What a ferredoxin surface asks of a minibinder

A proline, set directly after a cysteine in a loop, is the landmark of this site on a bacterial ferredoxin. Around it lie small side chains, accessible backbone groups and a helix bearing a leucine and a glutamate. The binder is a helical protein of 91 residues. All structures and binding effects here are predicted by computation, with no experimental measurement behind them.

Target: MPKLRIKVDRDLCIGAASCVTVAPIYFALNSDNKAYPKEPGLPDEPTVHERVIEVSDSEKEAILLAAQSCPTLAIFIHDEETGEQIFPSV

Starting binder: SRYIFRRFKKKVIDLLKKFVDGKLSEDELISDIKKIVDDFKKKVSGADLKRMAEVVAKIIVIYLFKMGISPKELLDMVENFLENWERYLNQ

Predicted complex (target, then binder):
């Protein structure tokens, strides 16, 4: 299963909530109107802006789409095992 | 521009309403959304707007075919997505 490192850049995030709309299982807005990554089945940690999760290939597609949806491109995704930056593409 | 975005939003929502009503096949939905997205991308210059339009098409493909959500859930998701972008564009 893909192992993703998901980071939301708090300076870039403007709280547009596109990522929450596209992938509500994996993103939410905190009280500062900034997105943060979630892990399903675990308590929310709104102050954690970077998280490592294992997901299926279809869930990975949804997370990548959520990142693509952000108007300010505030979401960064790496393959945890290889270190490859998956999004934004380099 | 706001006018071009609002026309795009209307076209996408109207198309999805036809799909919810059973008036479009899945193949027709995919063909028509691609035409709407391509037309919009020709009319706008901003990379963010072009990416937004591509995301609309990807939402439809991924959620309808891979995640198996209902047509109504798809419409609601796309409508919410476009409303979020409208708020962003109005800032």
């Amino acid at each position: 299963m893909p192992k993703l490192r998901i980071k939301v850049d708090r300076d870039l995030c403007i709280g547009a909530a596109s990522c929450v709309t596209v992938a509500p299982i994996y993103f939410a807005l905190n009280s500062d109107n900034k997105a943060y990554p979630k892990e399903p089945g675990l308590p929310d940690e709104p102050t954690v802006h970077e998280r490592v999760i294992e997901v299926s290939d279809s869930e990975k597609e949804a997370i990548l789409l959520a990142a693509q949806s952000c108007p300010t491109l505030a979401i960064f995704i790496h393959d945890e095992e290889t270190g490859e930056q998956i999004f934004p593409s380099v | 521009s706001r006018y071009i975005f609002r026309r795009f939003k209307k076209k996408v929502i109207d198309l999805l309403k036809k799909f919810v009503d059973g008036k479009l096949s899945e193949d027709e939905l995919i063909s028509d959304i691609k035409k709407i997205v391509d037309d919009f991308k020709k009319k706008v210059s901003g990379a963010d707007l072009k990416r937004m339009a591509e995301v609309v098409a990807k939402i439809i493909v991924i959620y309808l075919f891979k995640m198996g959500i209902s047509p109504k859930e798809l419409l609601d998701m796309v409508e919410n997505f476009l409303e979020n972008w409208e708020r962003y564009l109005n800032q």

The binder's third helix lies along the target's Glu61, Leu65 and Gln68, while its fourth covers the target's Ser18, Thr21 and Pro71. Each round mutates the parent, meaning the best binder so far, and is judged against it.

Round 1. With V55D and K58Q, the design scores far below the parent. The binder's Val55 packs against target Leu65, Gln68 and Ser69, and its Lys58 lies on Leu65 while hydrogen-bonding to Gln68. The variant has no reliable pose. Burying aspartate where valine sat is probably costly, though the loss of lysine may contribute too.

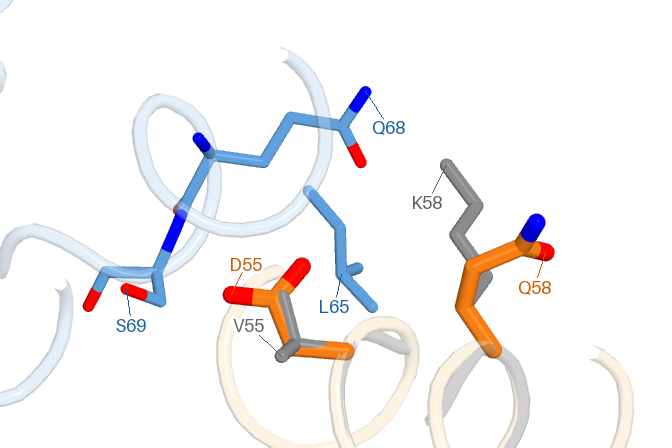
V55D and K58Q overlaid on the parent's pose near target Leu65, Gln68 and Ser69, with old side chains gray, new ones orange and target residues blue. These views use one predicted model apiece and draw its polar contacts as dashes; the text follows the consensus of the predictions, so the two can differ.

Round 2. L16F, L64V and N80T give what is expected to be a much stronger binder. Asn80 only grazes target Thr21, whereas Thr80 packs against it, plausibly helped by its methyl group. Binder positions 16 and 64 make no lasting target contact. Elsewhere, the binder's Met77 gains target Thr21 and its Ile62 gains target Ala62, while its Ile59 loses its packing on Leu65. The credit cannot be divided, and all three mutations pass into the new parent.

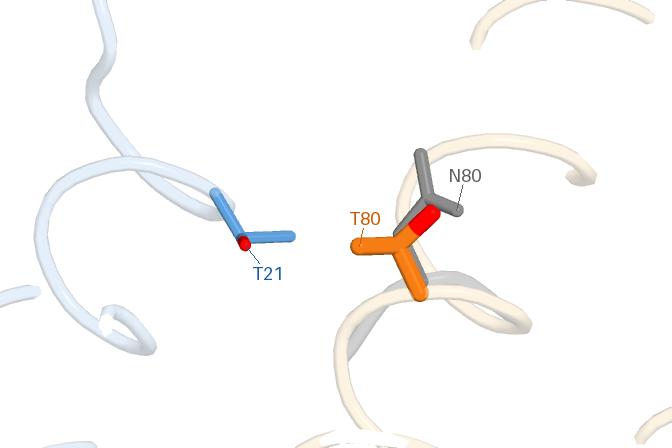
N80T beside target Thr21.

Round 3. V55I, F81L and N84Y together score far below the parent. Besides enlarging Val55, they remove the Phe81 ring from target Ser18 and Ser69, and replace Asn84, which hydrogen-bonds to target Thr21 and the backbone of Ala16 and Ala17. No dependable pose emerges, so crowding and lost contacts both remain possible causes.

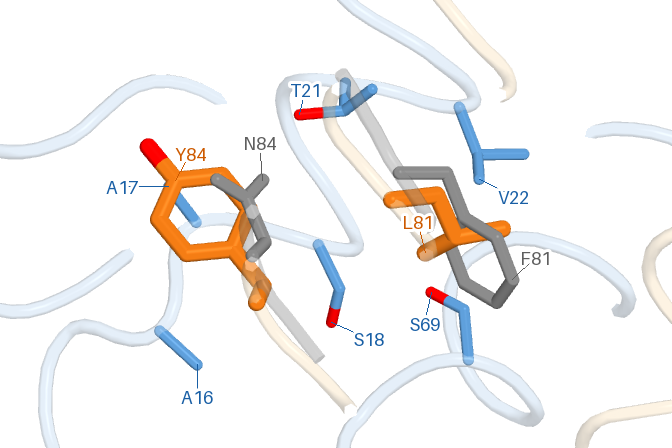
N84Y and F81L near target Ala16, Ala17, Ser18, Thr21, Val22 and Ser69.

Round 4. Pairing V55D with M67R is expected to make a much weaker binder. The parent's Met67 only brushes target Ser58 and Ala62, while Val55 is well packed. The variant cannot be placed with confidence. Aspartate is common to this round and round 1, which strengthens the suspicion that a carboxylate is unwelcome beside target Leu65.

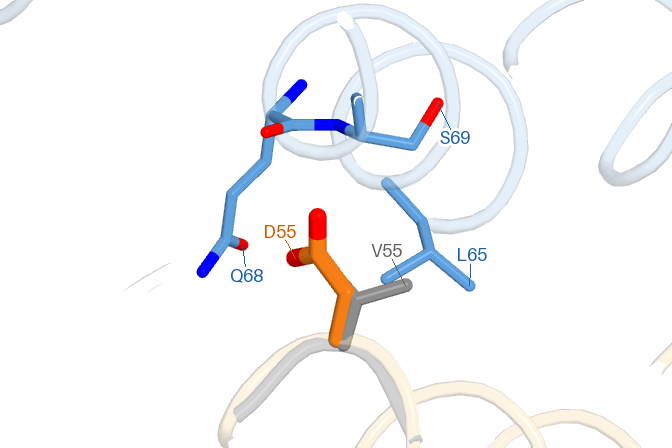
V55D overlaid on the parent's pose near target Leu65, Gln68 and Ser69.

Round 5. Y63Q and M77F yield a design that scores well below the parent. The binder's Tyr63 both packs on target Val22 and hydrogen-bonds to its backbone, and Met77 rests on target Thr21. The new pose is uncertain. Glutamine may lack the reach of tyrosine, or a rigid ring may fit less readily than flexible methionine.

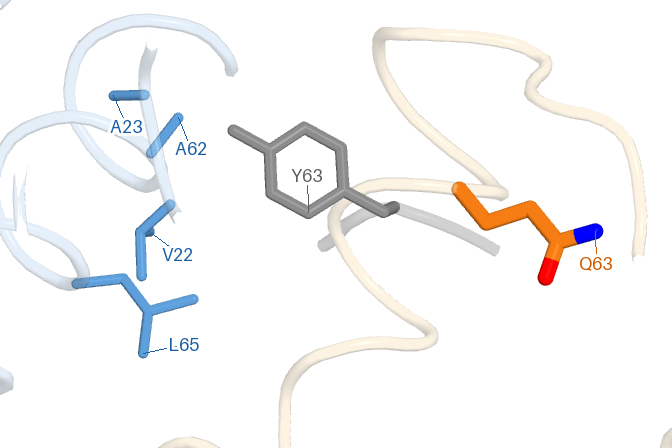
Y63Q near target Val22, Ala23, Ala62 and Leu65.

Round 6. L74V with N84I is expected to be a stronger binder. Asn84 gives up its hydrogen bonds to target Ala16, Ala17 and Thr21, and Ile84 packs on Ala16 and Ser18 instead. Polar groups must shed water to pair up, so a compact nonpolar contact may be the better bargain. Position 74 stays off the target but could contribute through the fold. The binder's Ile62 loses target Ala62, and its Lys66 stops packing on target Glu61 but retains the salt bridge. Both mutations are carried forward.

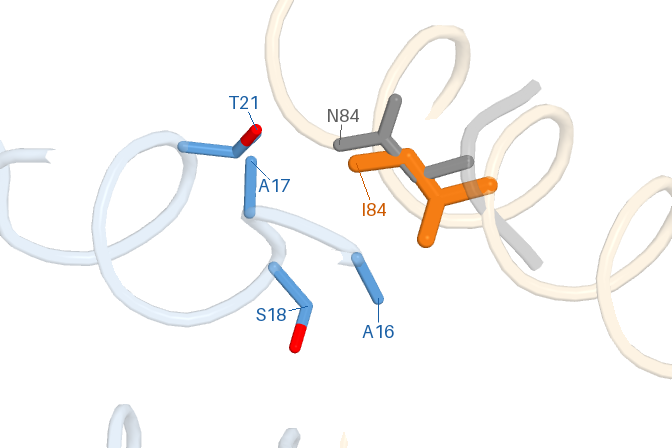
N84I near target Ala16, Ala17, Ser18 and Thr21.

Round 7. After K58R and I59L, the design scores far below the parent. Arg58 repeats the lysine's contacts with target Leu65 and Gln68, and Leu59 packs on target Val22 and Leu65, which Ile59 scarcely reaches. The binder's Ile62, however, loses Leu65. These modest shifts do not readily explain so large a drop.

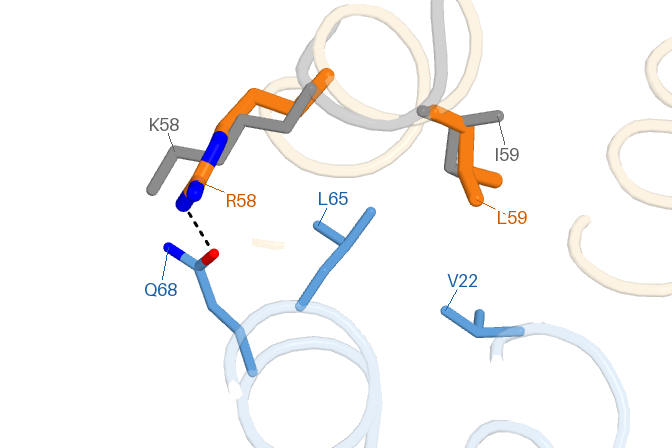
K58R and I59L near target Val22, Leu65 and Gln68.

Round 8. A much weaker binder is expected from V55W, K66R and Y88I. They alter three contacts at once: Val55 on the target helix, Lys66 paired with target Glu61, and Tyr88 on target Ile14 and Pro71. No convincing pose is found. Tryptophan could well be too bulky for the space valine fills, although it is not tested alone.

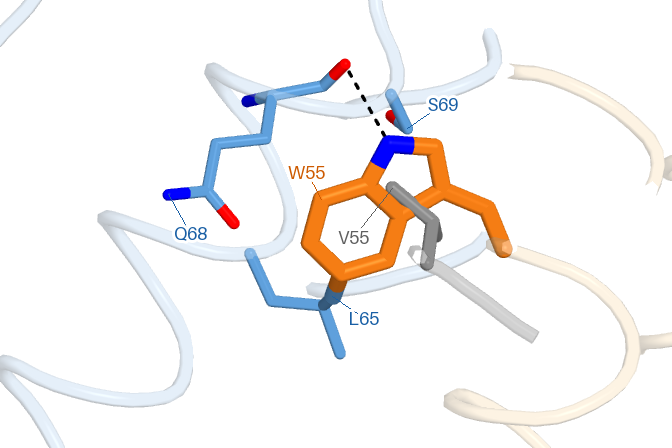
V55W near target Leu65, Gln68 and Ser69.

Round 9. The variant carrying I62L and I69L scores above the parent. The binder's Ile62 packs on target Glu61 and Leu65, while Leu62 packs on Glu61 and Ala62. Binder position 69, in a loop, has no steady target contact, and Tyr63 keeps its hydrogen bond to target Val22 but loses the packing. Leucine branches farther from the backbone and suits helices better than isoleucine, either of which may help at position 62. The pair is kept in the new parent.

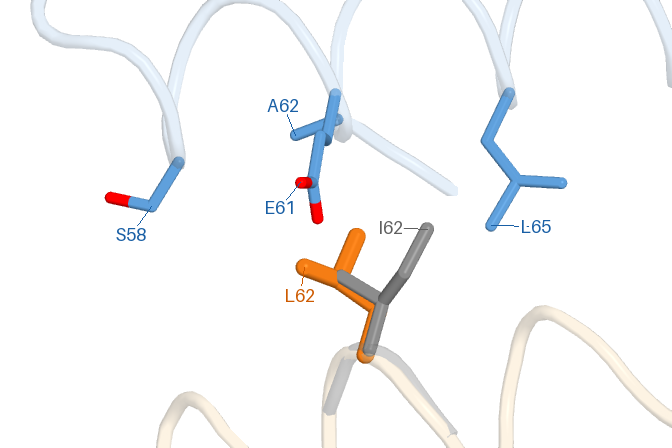
I62L near target Ser58, Glu61, Ala62 and Leu65.

Round 10. V20G and Y88F score about level with the parent, which stays in place. Binder position 20 is off the interface, and Phe88 packs on target Ile14 and Pro71 just as tyrosine does. The ring appears to do the work without needing the hydroxyl.

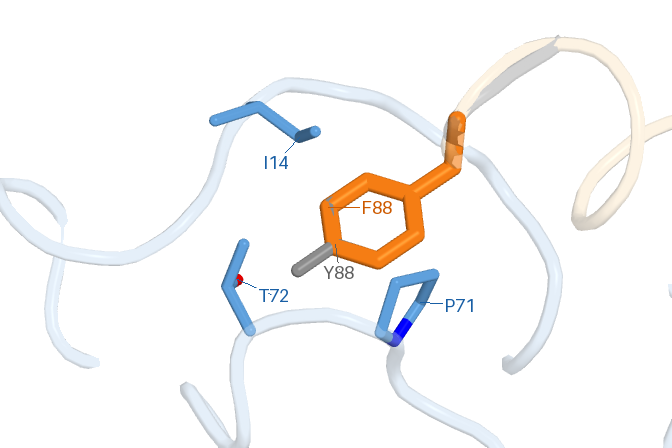
Y88F near target Ile14, Pro71 and Thr72.

Round 11. R51P combined with K66R is expected to be a far weaker binder. Arg51 hydrogen-bonds to the backbone of target Gln68 and Cys70 and packs on Leu73, and Pro51 does none of this. Proline can neither donate hydrogen bonds nor sit comfortably within a helix. Since Arg66 preserves the salt bridge to target Glu61, position 51 is the likelier cause.

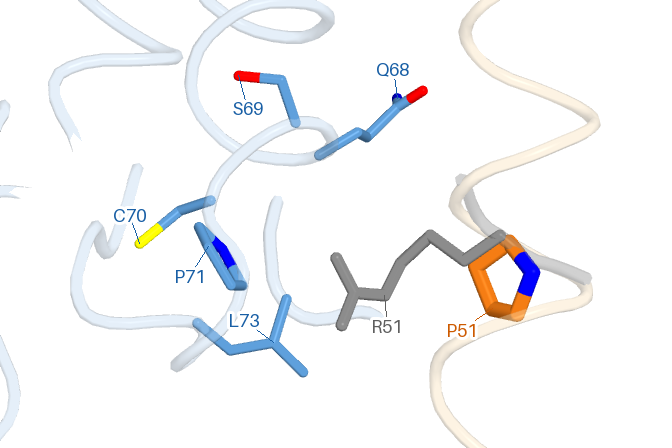
R51P near target Gln68, Ser69, Cys70, Pro71 and Leu73.

Round 12. M77V, W85T and Y88I send the design far below the parent. Val77 still meets target Thr21. Trp85, however, hydrogen-bonds to the backbone of target Ser69 and packs on Pro71, and Thr85 keeps neither contact. Ile88 retains Pro71 but loses Ile14, and the binder's Ile84 slips off target Ser18. New packing by binder Met52 on target Ser69 and binder Tyr63 on target Ala62 does not compensate. Aromatic faces pair well with proline rings, so removing two is a plausible reason.

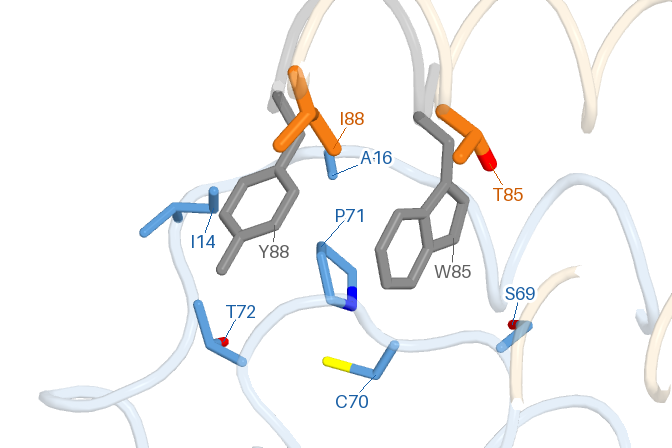
Y88I and W85T near target Ile14, Ala16, Ser69, Cys70, Pro71 and Thr72.

Round 13. E26D, I30V and K50H leave the design scoring much the same, and they are not kept. None of these positions holds a steady target contact before or after. The binder's Tyr63 regains its packing on target Val22 without evident benefit.

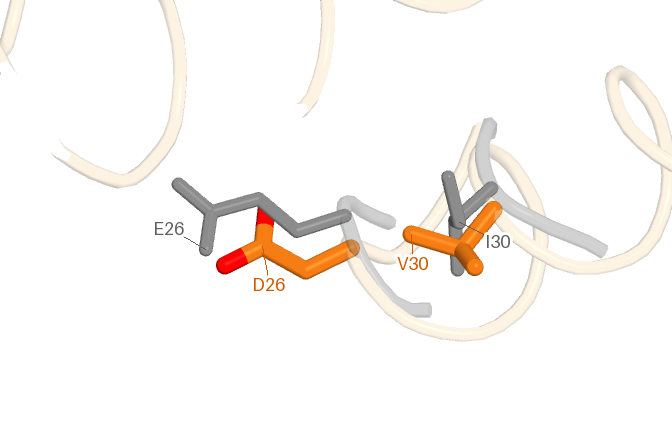
E26D and I30V, with no target residue close enough to be drawn.

Round 14. With K58H, L62E and Y63E, a far weaker binder is expected. The parent uses Lys58 on target Leu65 and Gln68, Leu62 on target Glu61 and Ala62, and Tyr63 on the backbone of target Val22. The variant has no trustworthy pose. Two new negative charges near the target's Glu61 may be repelled, and both are costly to bury.

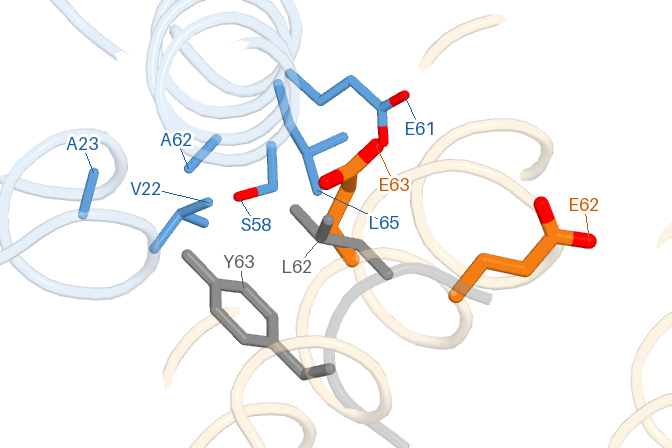
L62E and Y63E overlaid on the parent's pose near target Val22, Glu61, Ala62 and Leu65.

Round 15. L62F, Y63H and V64L also score far below the parent. Leu62 and Tyr63 hold the contacts just described, Val64 has none, and the variant's placement is unresolved. Phenylalanine may crowd the target helix, while histidine may fall short of the backbone that tyrosine reaches.

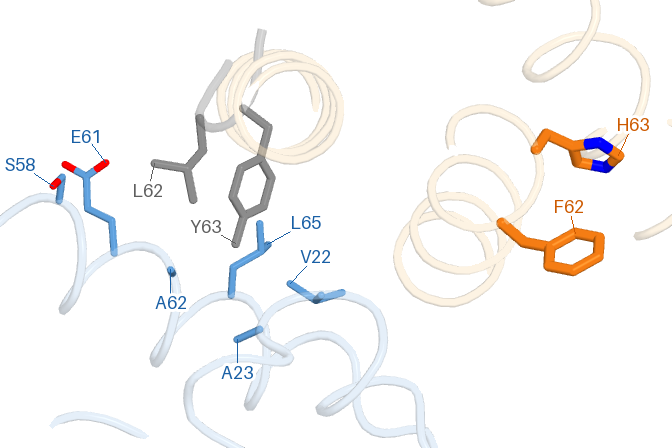
L62F and Y63H overlaid on the parent's pose near target Val22, Glu61, Ala62 and Leu65.

Round 16. The combination of L62A, M77Y and F81L is expected to be a much weaker binder. The binder's new Ala62 leaves target Glu61 and Ala62 and only skims Leu65. Tyr77 hardly meets target Thr21, where methionine packs, and Leu81 keeps target Ser18 but loses Ser69. Packing thins in all three places, which probably accounts for the result.

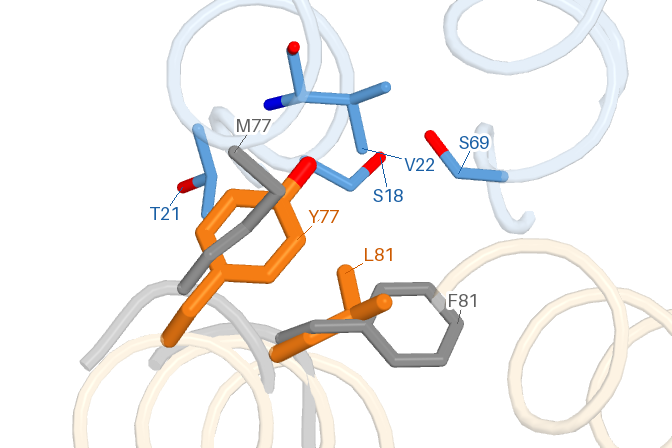
F81L and M77Y near target Ser18, Thr21, Val22 and Ser69.

Round 17. Y3F and K43R score on a par with the parent and are set aside. Both are conservative mutations, in the binder's first and second helices, and neither position engages the target before or after.

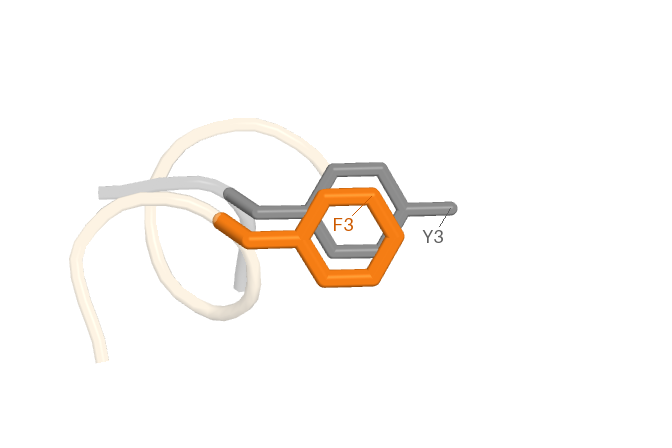
Y3F, with no target residue close enough to be drawn.

Round 18. With K34R and Y88F, predicted binding is essentially unchanged, so the parent stands. Binder position 34 lies off the interface, and Phe88 again covers target Ile14 and Pro71. This agrees with round 10 that the hydroxyl is dispensable.

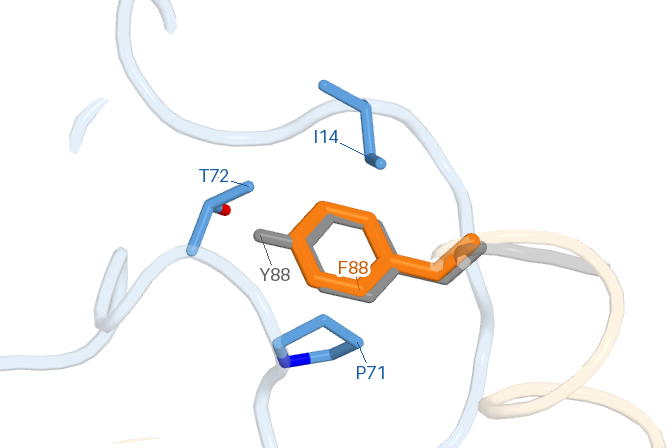
Y88F beside target Ile14, Pro71 and Thr72.

The best design is the one from round 9, carrying L16F, I62L, L64V, I69L, L74V, N80T and N84I. It scores far above the starting binder, and its interface is predicted with confidence.

Final binder: SRYIFRRFKKKVIDLFKKFVDGKLSEDELISDIKKIVDDFKKKVSGADLKRMAEVVAKIIVLYVFKMGLSPKEVLDMVETFLEIWERYLNQ

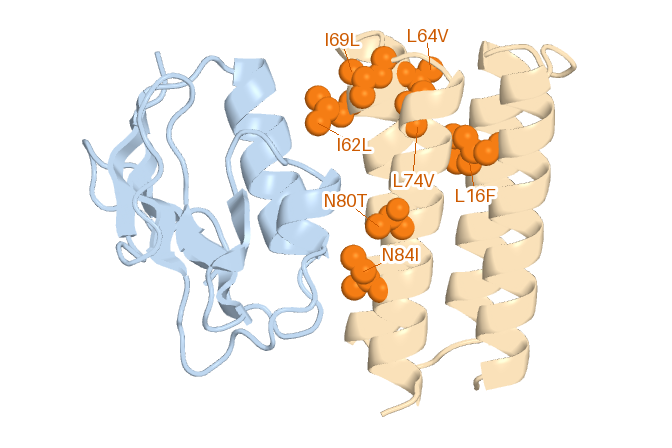
The whole final complex, with the target pale blue, the binder pale orange and side chains that differ from the start as orange spheres.

What does this target want? Mutations always come in groups here, so each preference is an inference. Around the target's Pro71 loop, the predictions favor binder Arg51 and Trp85 donating hydrogen bonds to the backbone, and an aromatic ring at position 88, either tyrosine or phenylalanine. Along the target's Leu65 helix, they favor a small nonpolar Val55, a medium-sized Leu62, Lys58 reaching target Gln68, and Lys66 pairing with target Glu61. Across the target's stretch from Ala16 to Val22, they favor close packing by binder Met77, Thr80, Phe81 and Ile84, with Tyr63 hydrogen-bonding to the backbone.

The predictions argue against acidic side chains at binder positions 55, 62 and 63, extra bulk at 55, proline at 51, and either a ring or a very small residue at 62. They also disfavor designs that put a ring at 77 or give up the aromatic residues at 63, 81, 85 or 88.